Designing a minibinder against a bacterial four-helix bundle protein

The target was a bacterial four-helix bundle protein, or possibly one domain of it.

Target sequence: MGDSSFRDLKVWQRAIELSVAIYRMTGAFPREEMYGLTAQLRRADVSIASNIAEGYGRMSAKEYTYFLGIARGSTLEVQTHLVIAKELGFADEANLQRTEGLAHEVGKMLWAMLNKL

Starting binder, 86 residues: MSLEEITEEARLLAEENRDLADSPEKQEYFVLDFVIAVKLSMGEDEDVRELVKRYLEVVKKVDPKVAEVLSKYSVDEIVEKVRKIQ

Predicted starting complex, target first:
């Protein structure tokens, strides 16, 4: 009971790793992106971990599916913007590849969790 | 999830990030980005093309560099590229 927490979920832990990677990567983006691509990536990122945690606390399958669905959609949002950032050359290749890998892993984990319902 | 539920969640998230979305255009950019991504992640294609058309108009005002990248692609190509990411 006392050790049952969303913090023990591997998907949540990976989402936190993704957040660190996104913050690190977007810190190097051009300043004019503060209200553009940087804002979109950071907002979508916050949505991933928060909705995983929210869904974990729900007792109904409908609410669980709702929150994890949002988290998965926000993960796709991140992945899409990483492709755009790559085309624009805003991030170094190593940071981009690491961030893409984390986002892909989170997305796969969320898909698996949603398909167990 | 209905489009209404997705849109309402997007609106609430935009309000929570008001200092980074401080104009109607930036708020719409956030909402459309979120709604399109959620719909496509769920395999829901209805009305997505119209949402992407509006997104492309809004992004020209918010982030011209992103708009320039996206201008290389048709609406259908954008939808397909996003689907392939998953």
């Amino acid at each position: 009971m006392g050790d049952s927490s969303f913090r023990d979920l591997k998907v949540w832990q990976r989402a936190i790793e993704l957040s660190v990677a996104i913050y690190r990567m977007t810190g190097a983006f051009p300043r004019e992106e503060m209200y553009g691509l940087t804002a979109q990536l950071r907002r979508a990122d916050v949505s991933i971990a928060s909705n995983i945690a929210e869904g974990y606390g729900r007792m109904s399958a409908k609410e669980y599916t709702y929150f994890l669905g949002i988290a998965r959609g926000s993960t796709l949002e991140v992945q899409t913007h990483l492709v755009i950032a790559k085309e624009l050359g805003f991030a170094d290749e190593a940071n981009l590849q690491r961030t893409e890998g984390l986002a892909h892993e989170v997305g796969k984990m969320l898909w698996a969790m949603l398909n167990k319902l | 999830m209905s489009l209404e539920e997705i849109t309402e969640e997007a609106r609430l998230l935009a309000e929570e990030n008001r200092d980074l979305a401080d104009s109607p255009e930036k708020q719409e950019y956030f909402v459309l980005d979120f709604v399109i991504a959620v719909k496509l992640s769920m395999g829901e294609d209805e009305d997505v093309r119209e949402l992407v058309k509006r997104y492309l108009e809004v992004v020209k005002k918010v982030d011209p560099k992103v708009a320039e990248v996206l201008s290389k692609y048709s609406v259908d190509e954008i939808v397909e590229k996003v689907r392939k990411i998953q």

The site was almost entirely helical. On the target, Y66, I70, L76, V83, I84 and L88 offered hydrophobic surface, G73 left a shallow spot, and Q40, R43, R72, E77, H81 and E87 supplied polar groups. All structures and effects on binding described here came from computational prediction, not laboratory measurement. Each design was compared with the baseline, the best design up to that point, and all mutations were in the binder.

1. D33R was flagged for a large predicted loss of affinity. The aspartate, on helix 2, had hydrogen-bonded to target Q40 and H81 while lying close to E77. Arginine might have relieved that like-charge pairing, but the variant could not be placed reliably. The short side chain's hydrogen bonds may have mattered more than the repulsion.

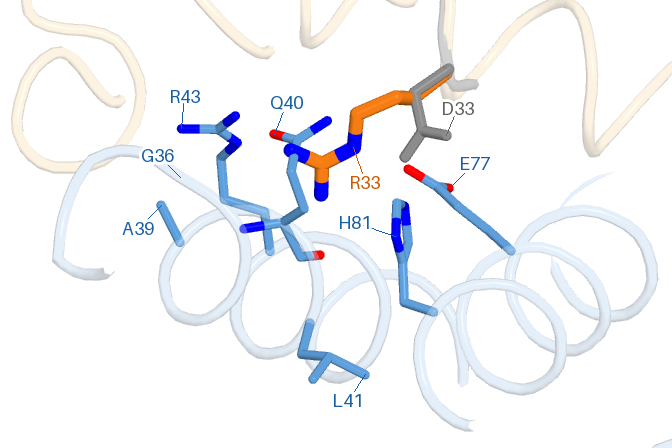
D33R overlaid on the earlier pose near target Q40, R43, E77 and H81, with the old side chain gray, the new one orange and target residues blue. In every panel, a dashed line is a polar contact in that particular model; only those that persist from model to model count as bonds in the text.

2. The F34V design was predicted to bind far less avidly than the baseline. The phenylalanine, also on helix 2, had rested against target I70, and without it no dependable binding mode emerged. Valine probably could not span that gap, and its branched side chain is less suited to a helix.

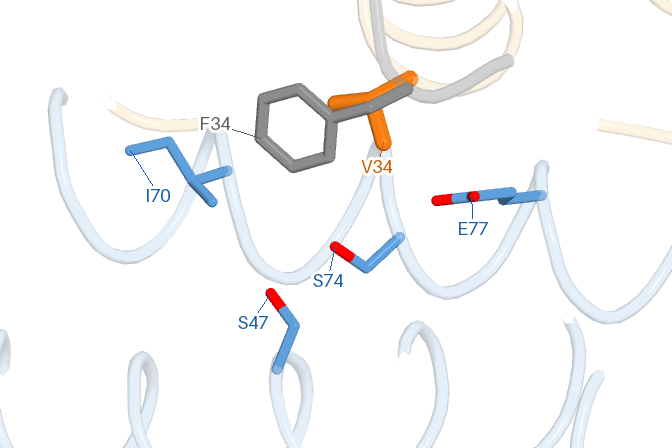
F34V overlaid on the earlier pose, with target S47, I70, S74 and E77.

3. For Y29F with A37L, the computed change in binding was a decrease. On helix 2, Y29 had lain against target G36 and Q40, and A37 against E77. The binder now sat differently: F29 made no consistent contact, and L37 met target R42 and R43. Either the missing hydroxyl or the added bulk could have moved it.

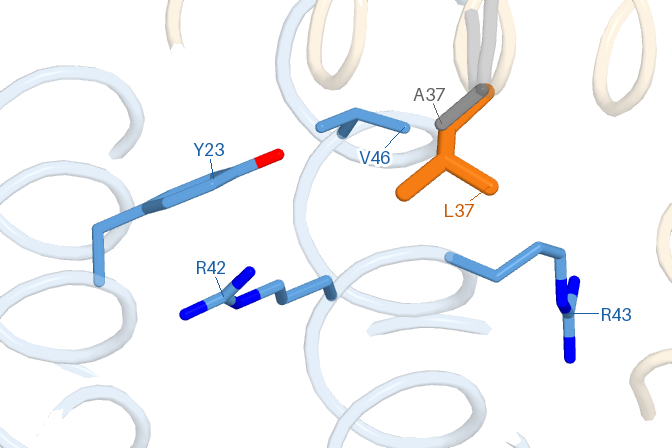
A37L with the old binder overlaid on the new pose, beside target Y23, R42, R43 and V46.

4. If tested, F30H would be expected to come out level with the baseline. The phenylalanine on helix 2 had leaned on target Q40 and R43. Histidine kept those contacts and hydrogen-bonded to both, suggesting that a polar ring could serve here too. With no net gain, F30 stayed.

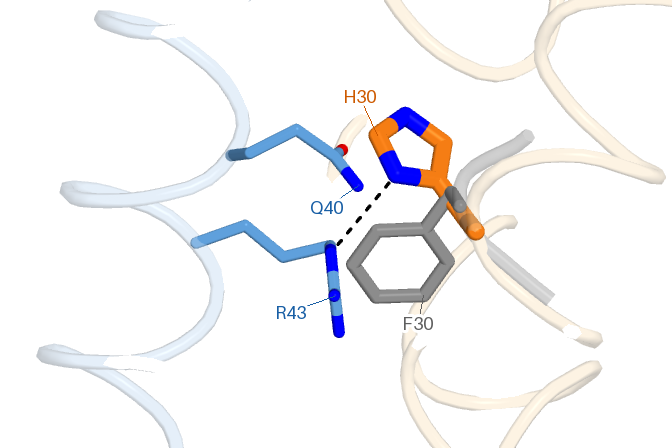
F30H beside target Q40 and R43.

5. With L20P and A37V in place, the binder was predicted to grip far more loosely. Its loop residue L20 had touched target A39, and A37 had met E77, but the variant's position was uncertain. Proline restricts the backbone and valine adds bulk close to the helix; their effects could not be separated.

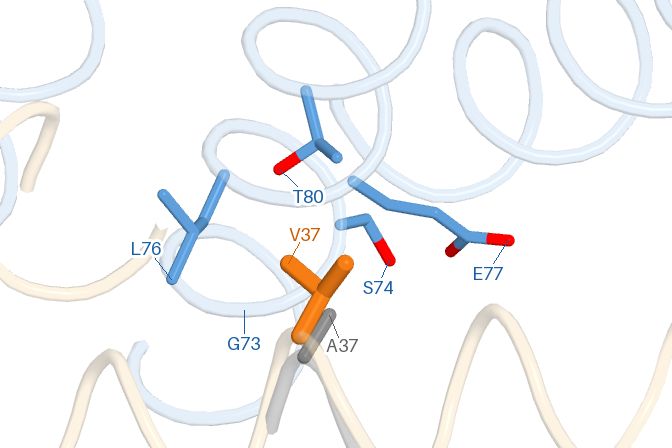
A37V overlaid on the earlier pose, with target G73, L76, E77 and T80.

6. F30S with A37V drew a flag for a large predicted affinity loss. Serine replaced the ring's packing with hydrogen bonds to target Q40 and R43, while valine reached L76 as well as E77. Despite some new contacts elsewhere, binder D33 lost its bond to target Q40, S41 its backbone bond to R72, and V82 its contact with L76. The pair seemed to have unsettled the surrounding interface.

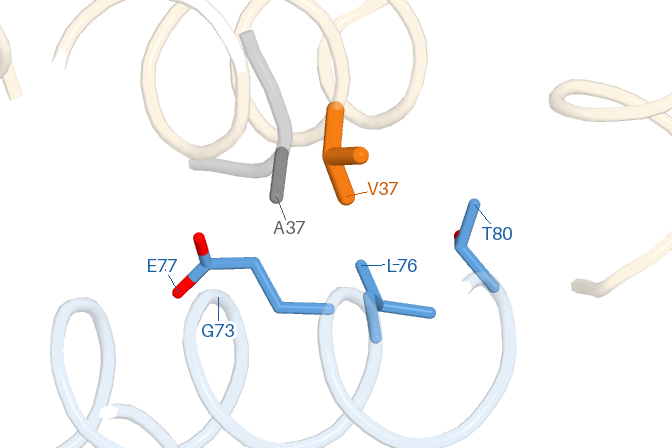
A37V beside target G73, L76, E77 and T80.

7. The design carrying K65F and I85T was predicted to bind much less avidly. K65, on helix 4, had formed a salt bridge with target E32, and I85, on helix 5, had nestled among L76, Q79, T80 and V83. No convincing complex was found. Losing either the charge or the hydrophobic bulk could have been responsible.

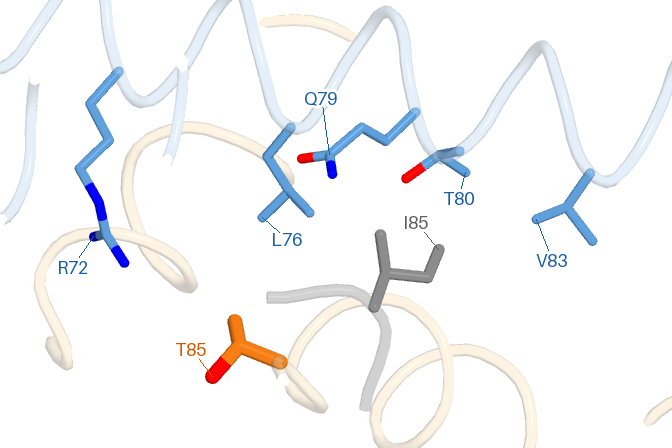
I85T overlaid on the earlier pose, with target L76, Q79, T80 and V83.

8. For A37F with V82D, computed binding fell sharply. A37 had faced target E77, and V82, on helix 5, had touched L76. The variant had no reliable placement. A large ring in a small space and a carboxylate against a leucine were both plausible liabilities.

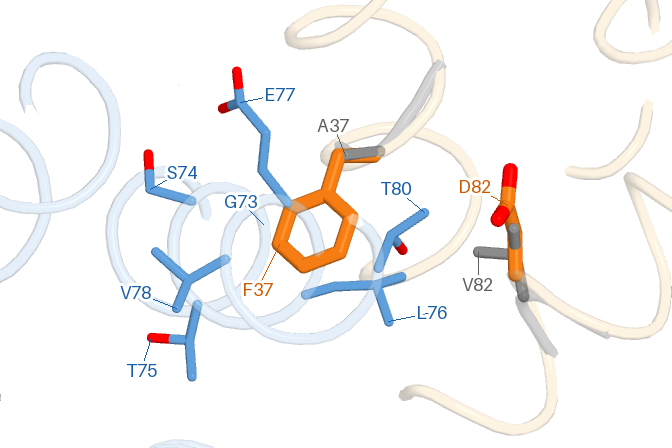
A37F and V82D overlaid on the earlier pose, with target G73, L76, E77 and T80.

9. Q86E would be expected to finish behind the baseline in a test. The binder's terminal glutamine had hydrogen-bonded to target R72 and lain against L76. Glutamate only grazed R72, Q79 and H104, forming no salt bridge with the arginine. The neutral amide apparently sat better beside the leucine, and a new contact from binder E5 to target Y66 did not compensate.

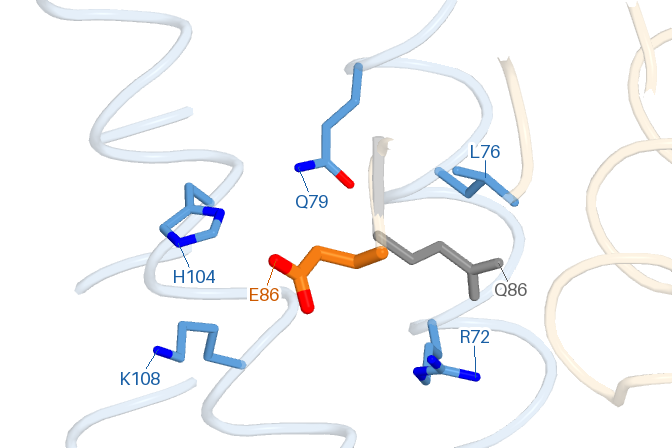
Q86E beside target R72, L76, Q79 and H104.

10. After E5L, the modelled grip was about as tight as the baseline's. On helix 1, leucine settled against target Y66, which glutamate had only brushed. Binder V38 gained contact with target I70 and K65 with L88, but K65 lost its salt bridge to E32. These changes may have cancelled out, and the mutation was not kept.

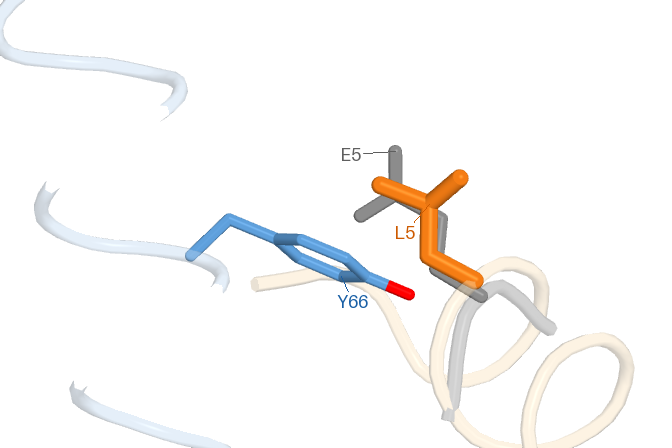
E5L beside target Y66.

11. E9R with Y29K was flagged for a steep drop in predicted affinity. E9, on helix 1, had hydrogen-bonded to target Y66, and Y29 had covered G36 and Q40. Both became long, flexible cations, and the binder could no longer be positioned with any certainty. This design alone could not apportion the loss.

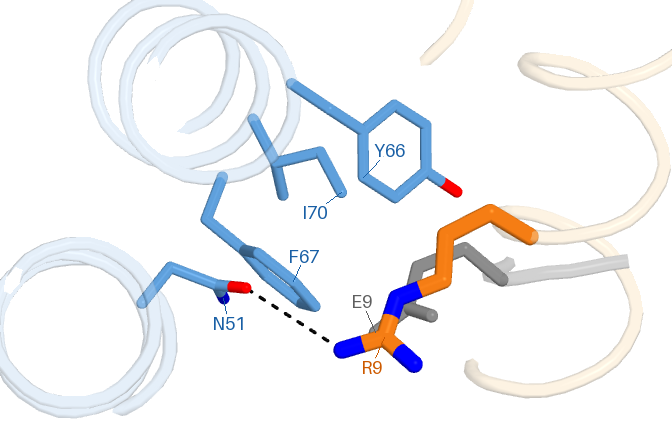
E9R with target N51, Y66, F67 and I70.

12. The L40Q design was predicted to bind far less avidly. This helix 2 leucine had only skimmed target L76, yet the variant gave no trustworthy pose. So slight a contact did not explain the result; the leucine may have supported the binder's own fold.

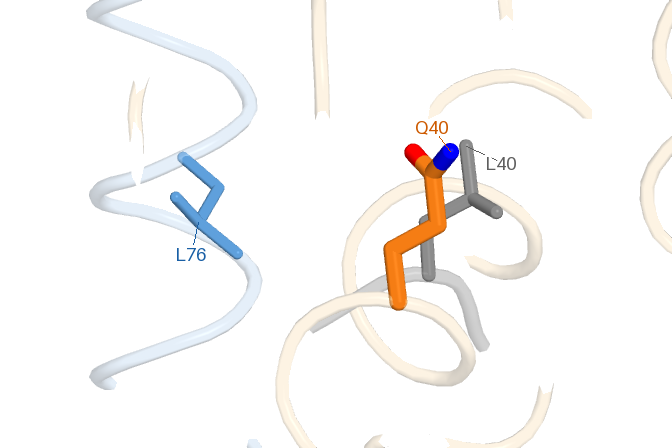
L40Q overlaid on the earlier pose, with target L76.

13. For E9R with L70F, the computed change in binding was an increase. On helix 4, phenylalanine made firm contact with target I84, which leucine had scarcely reached. Arginine gave up the hydrogen bond to target Y66 and only brushed N51, Y66 and I70. Binder K65 gained a salt bridge to target E33 and I85 a backbone hydrogen bond to Q79, while D33 lost its bond to Q40, and D63 its contacts with G36 and L37. The larger ring was a plausible source of the gain, though neither mutation was tried alone. Both entered the new baseline. That E9R was tolerated here cast suspicion on Y29K in design 11.

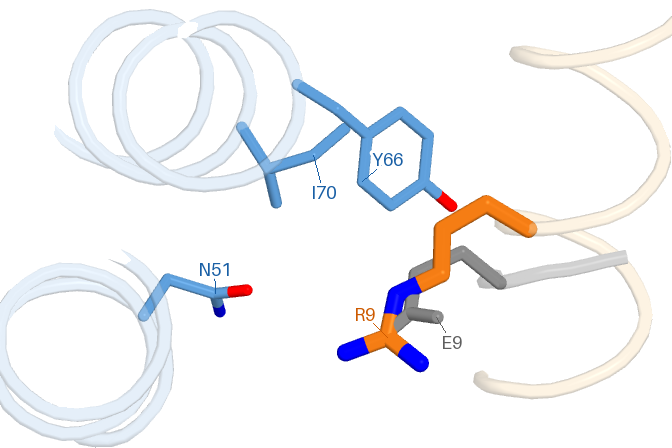
E9R beside target N51, Y66 and I70.

14. If tested, I85L would be expected to come out ahead of that baseline. Leucine kept isoleucine's contacts with target L76, Q79, T80 and V83, and the backbone hydrogen bond to Q79. The contacts therefore did not explain the gain; a closer fit or leucine's greater preference for helices might. The mutation joined E9R and L70F in the baseline.

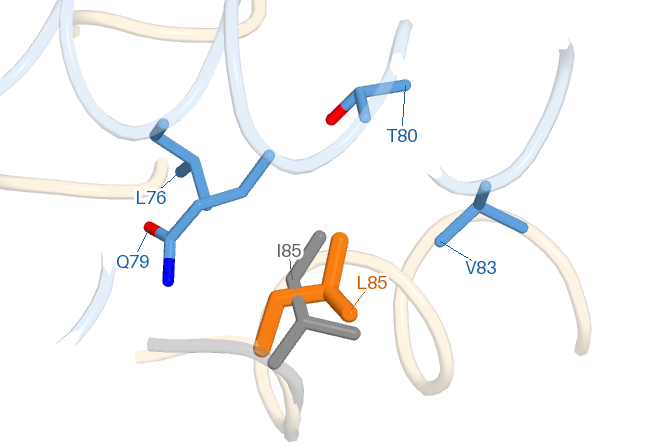
I85L beside target L76, Q79, T80 and V83.

15. With A37F alone, the binder was predicted to grip more loosely than the baseline. The ring reached beyond target E77 to L76 and T80. Although helix 4 gained contacts, binder L20 lost touch with target R43, F34 with E77, and V38 with G73. The bulk probably held helix 2 away from the surface, consistent with the losses in every design that enlarged A37.

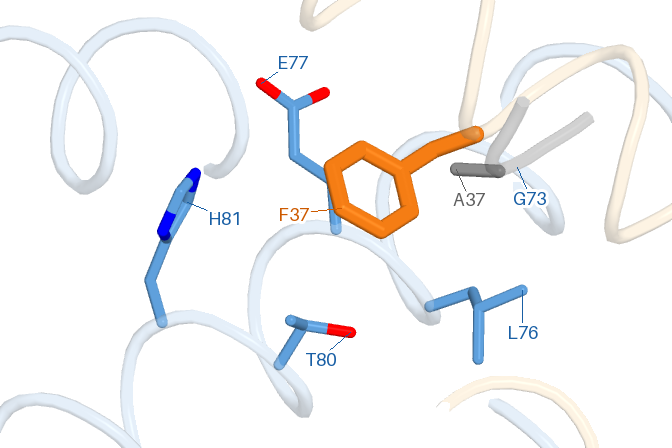
A37F beside target G73, L76, E77, T80 and H81.

16. V82T was flagged for a large predicted affinity loss. Threonine, nearly the same shape as valine, still touched target L76. Binder K65 gained a salt bridge to target E32, but L20 lost contact with R43 and V38 with G73. A hydroxyl was probably costly in this hydrophobic setting, as the carboxylate may have been in design 8.

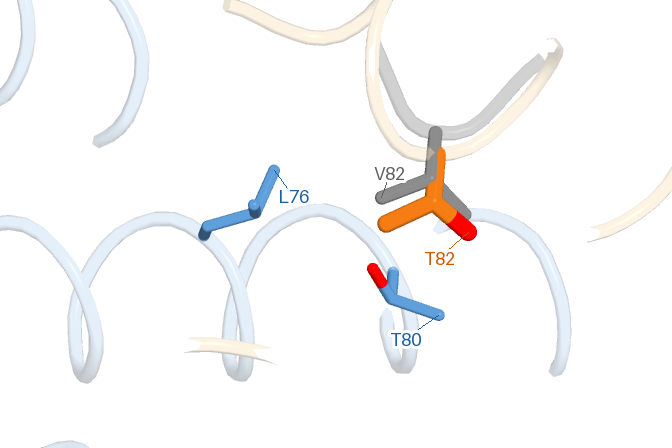
V82T beside target L76 and T80.

The best design overall was design 14, which carried E9R, L70F and I85L. It had a confidently modelled interface and was predicted to bind far better than the starting binder.

Final sequence: MSLEEITERARLLAEENRDLADSPEKQEYFVLDFVIAVKLSMGEDEDVRELVKRYLEVVKKVDPKVAEVFSKYSVDEIVEKVRKLQ

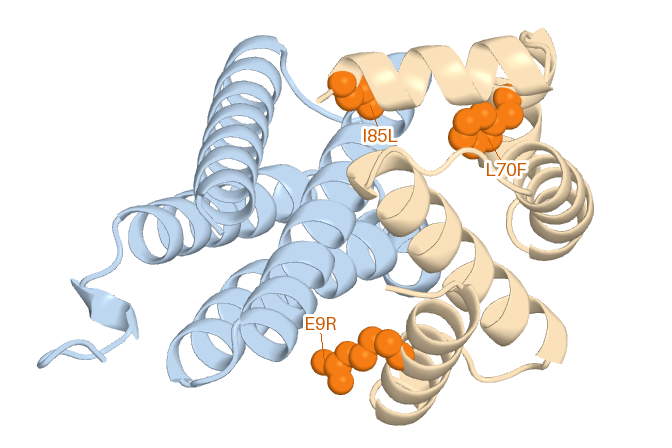
The final complex, with the target pale blue, the binder pale orange and side chains that differ from the start as orange spheres.

The predictions favored hydrophobic side chains matched in size to the target's surface. On binder helix 2, that meant phenylalanine at 34 against target I70 and a small alanine at 37 against E77, with leucine retained at 40. Position 30, beside target R43, accepted phenylalanine or histidine. On helices 4 and 5, they favored valine at 82 against target L76, leucine at 85 among L76, Q79, T80 and V83, and phenylalanine at 70 against I84, the last seen only together with R9.

Among polar positions, the models preferred aspartate to arginine at binder position 33, where it finally paired with target R43 and H81, and neutral glutamine at 86 against R72. Binder K65 and K72 formed salt bridges with target E33 and E87, though neither was tested alone. The changes to avoid, on these predictions, were shrinking F34, enlarging A37, making 40 or 82 polar, and introducing a charge simply because the target had an opposite one nearby.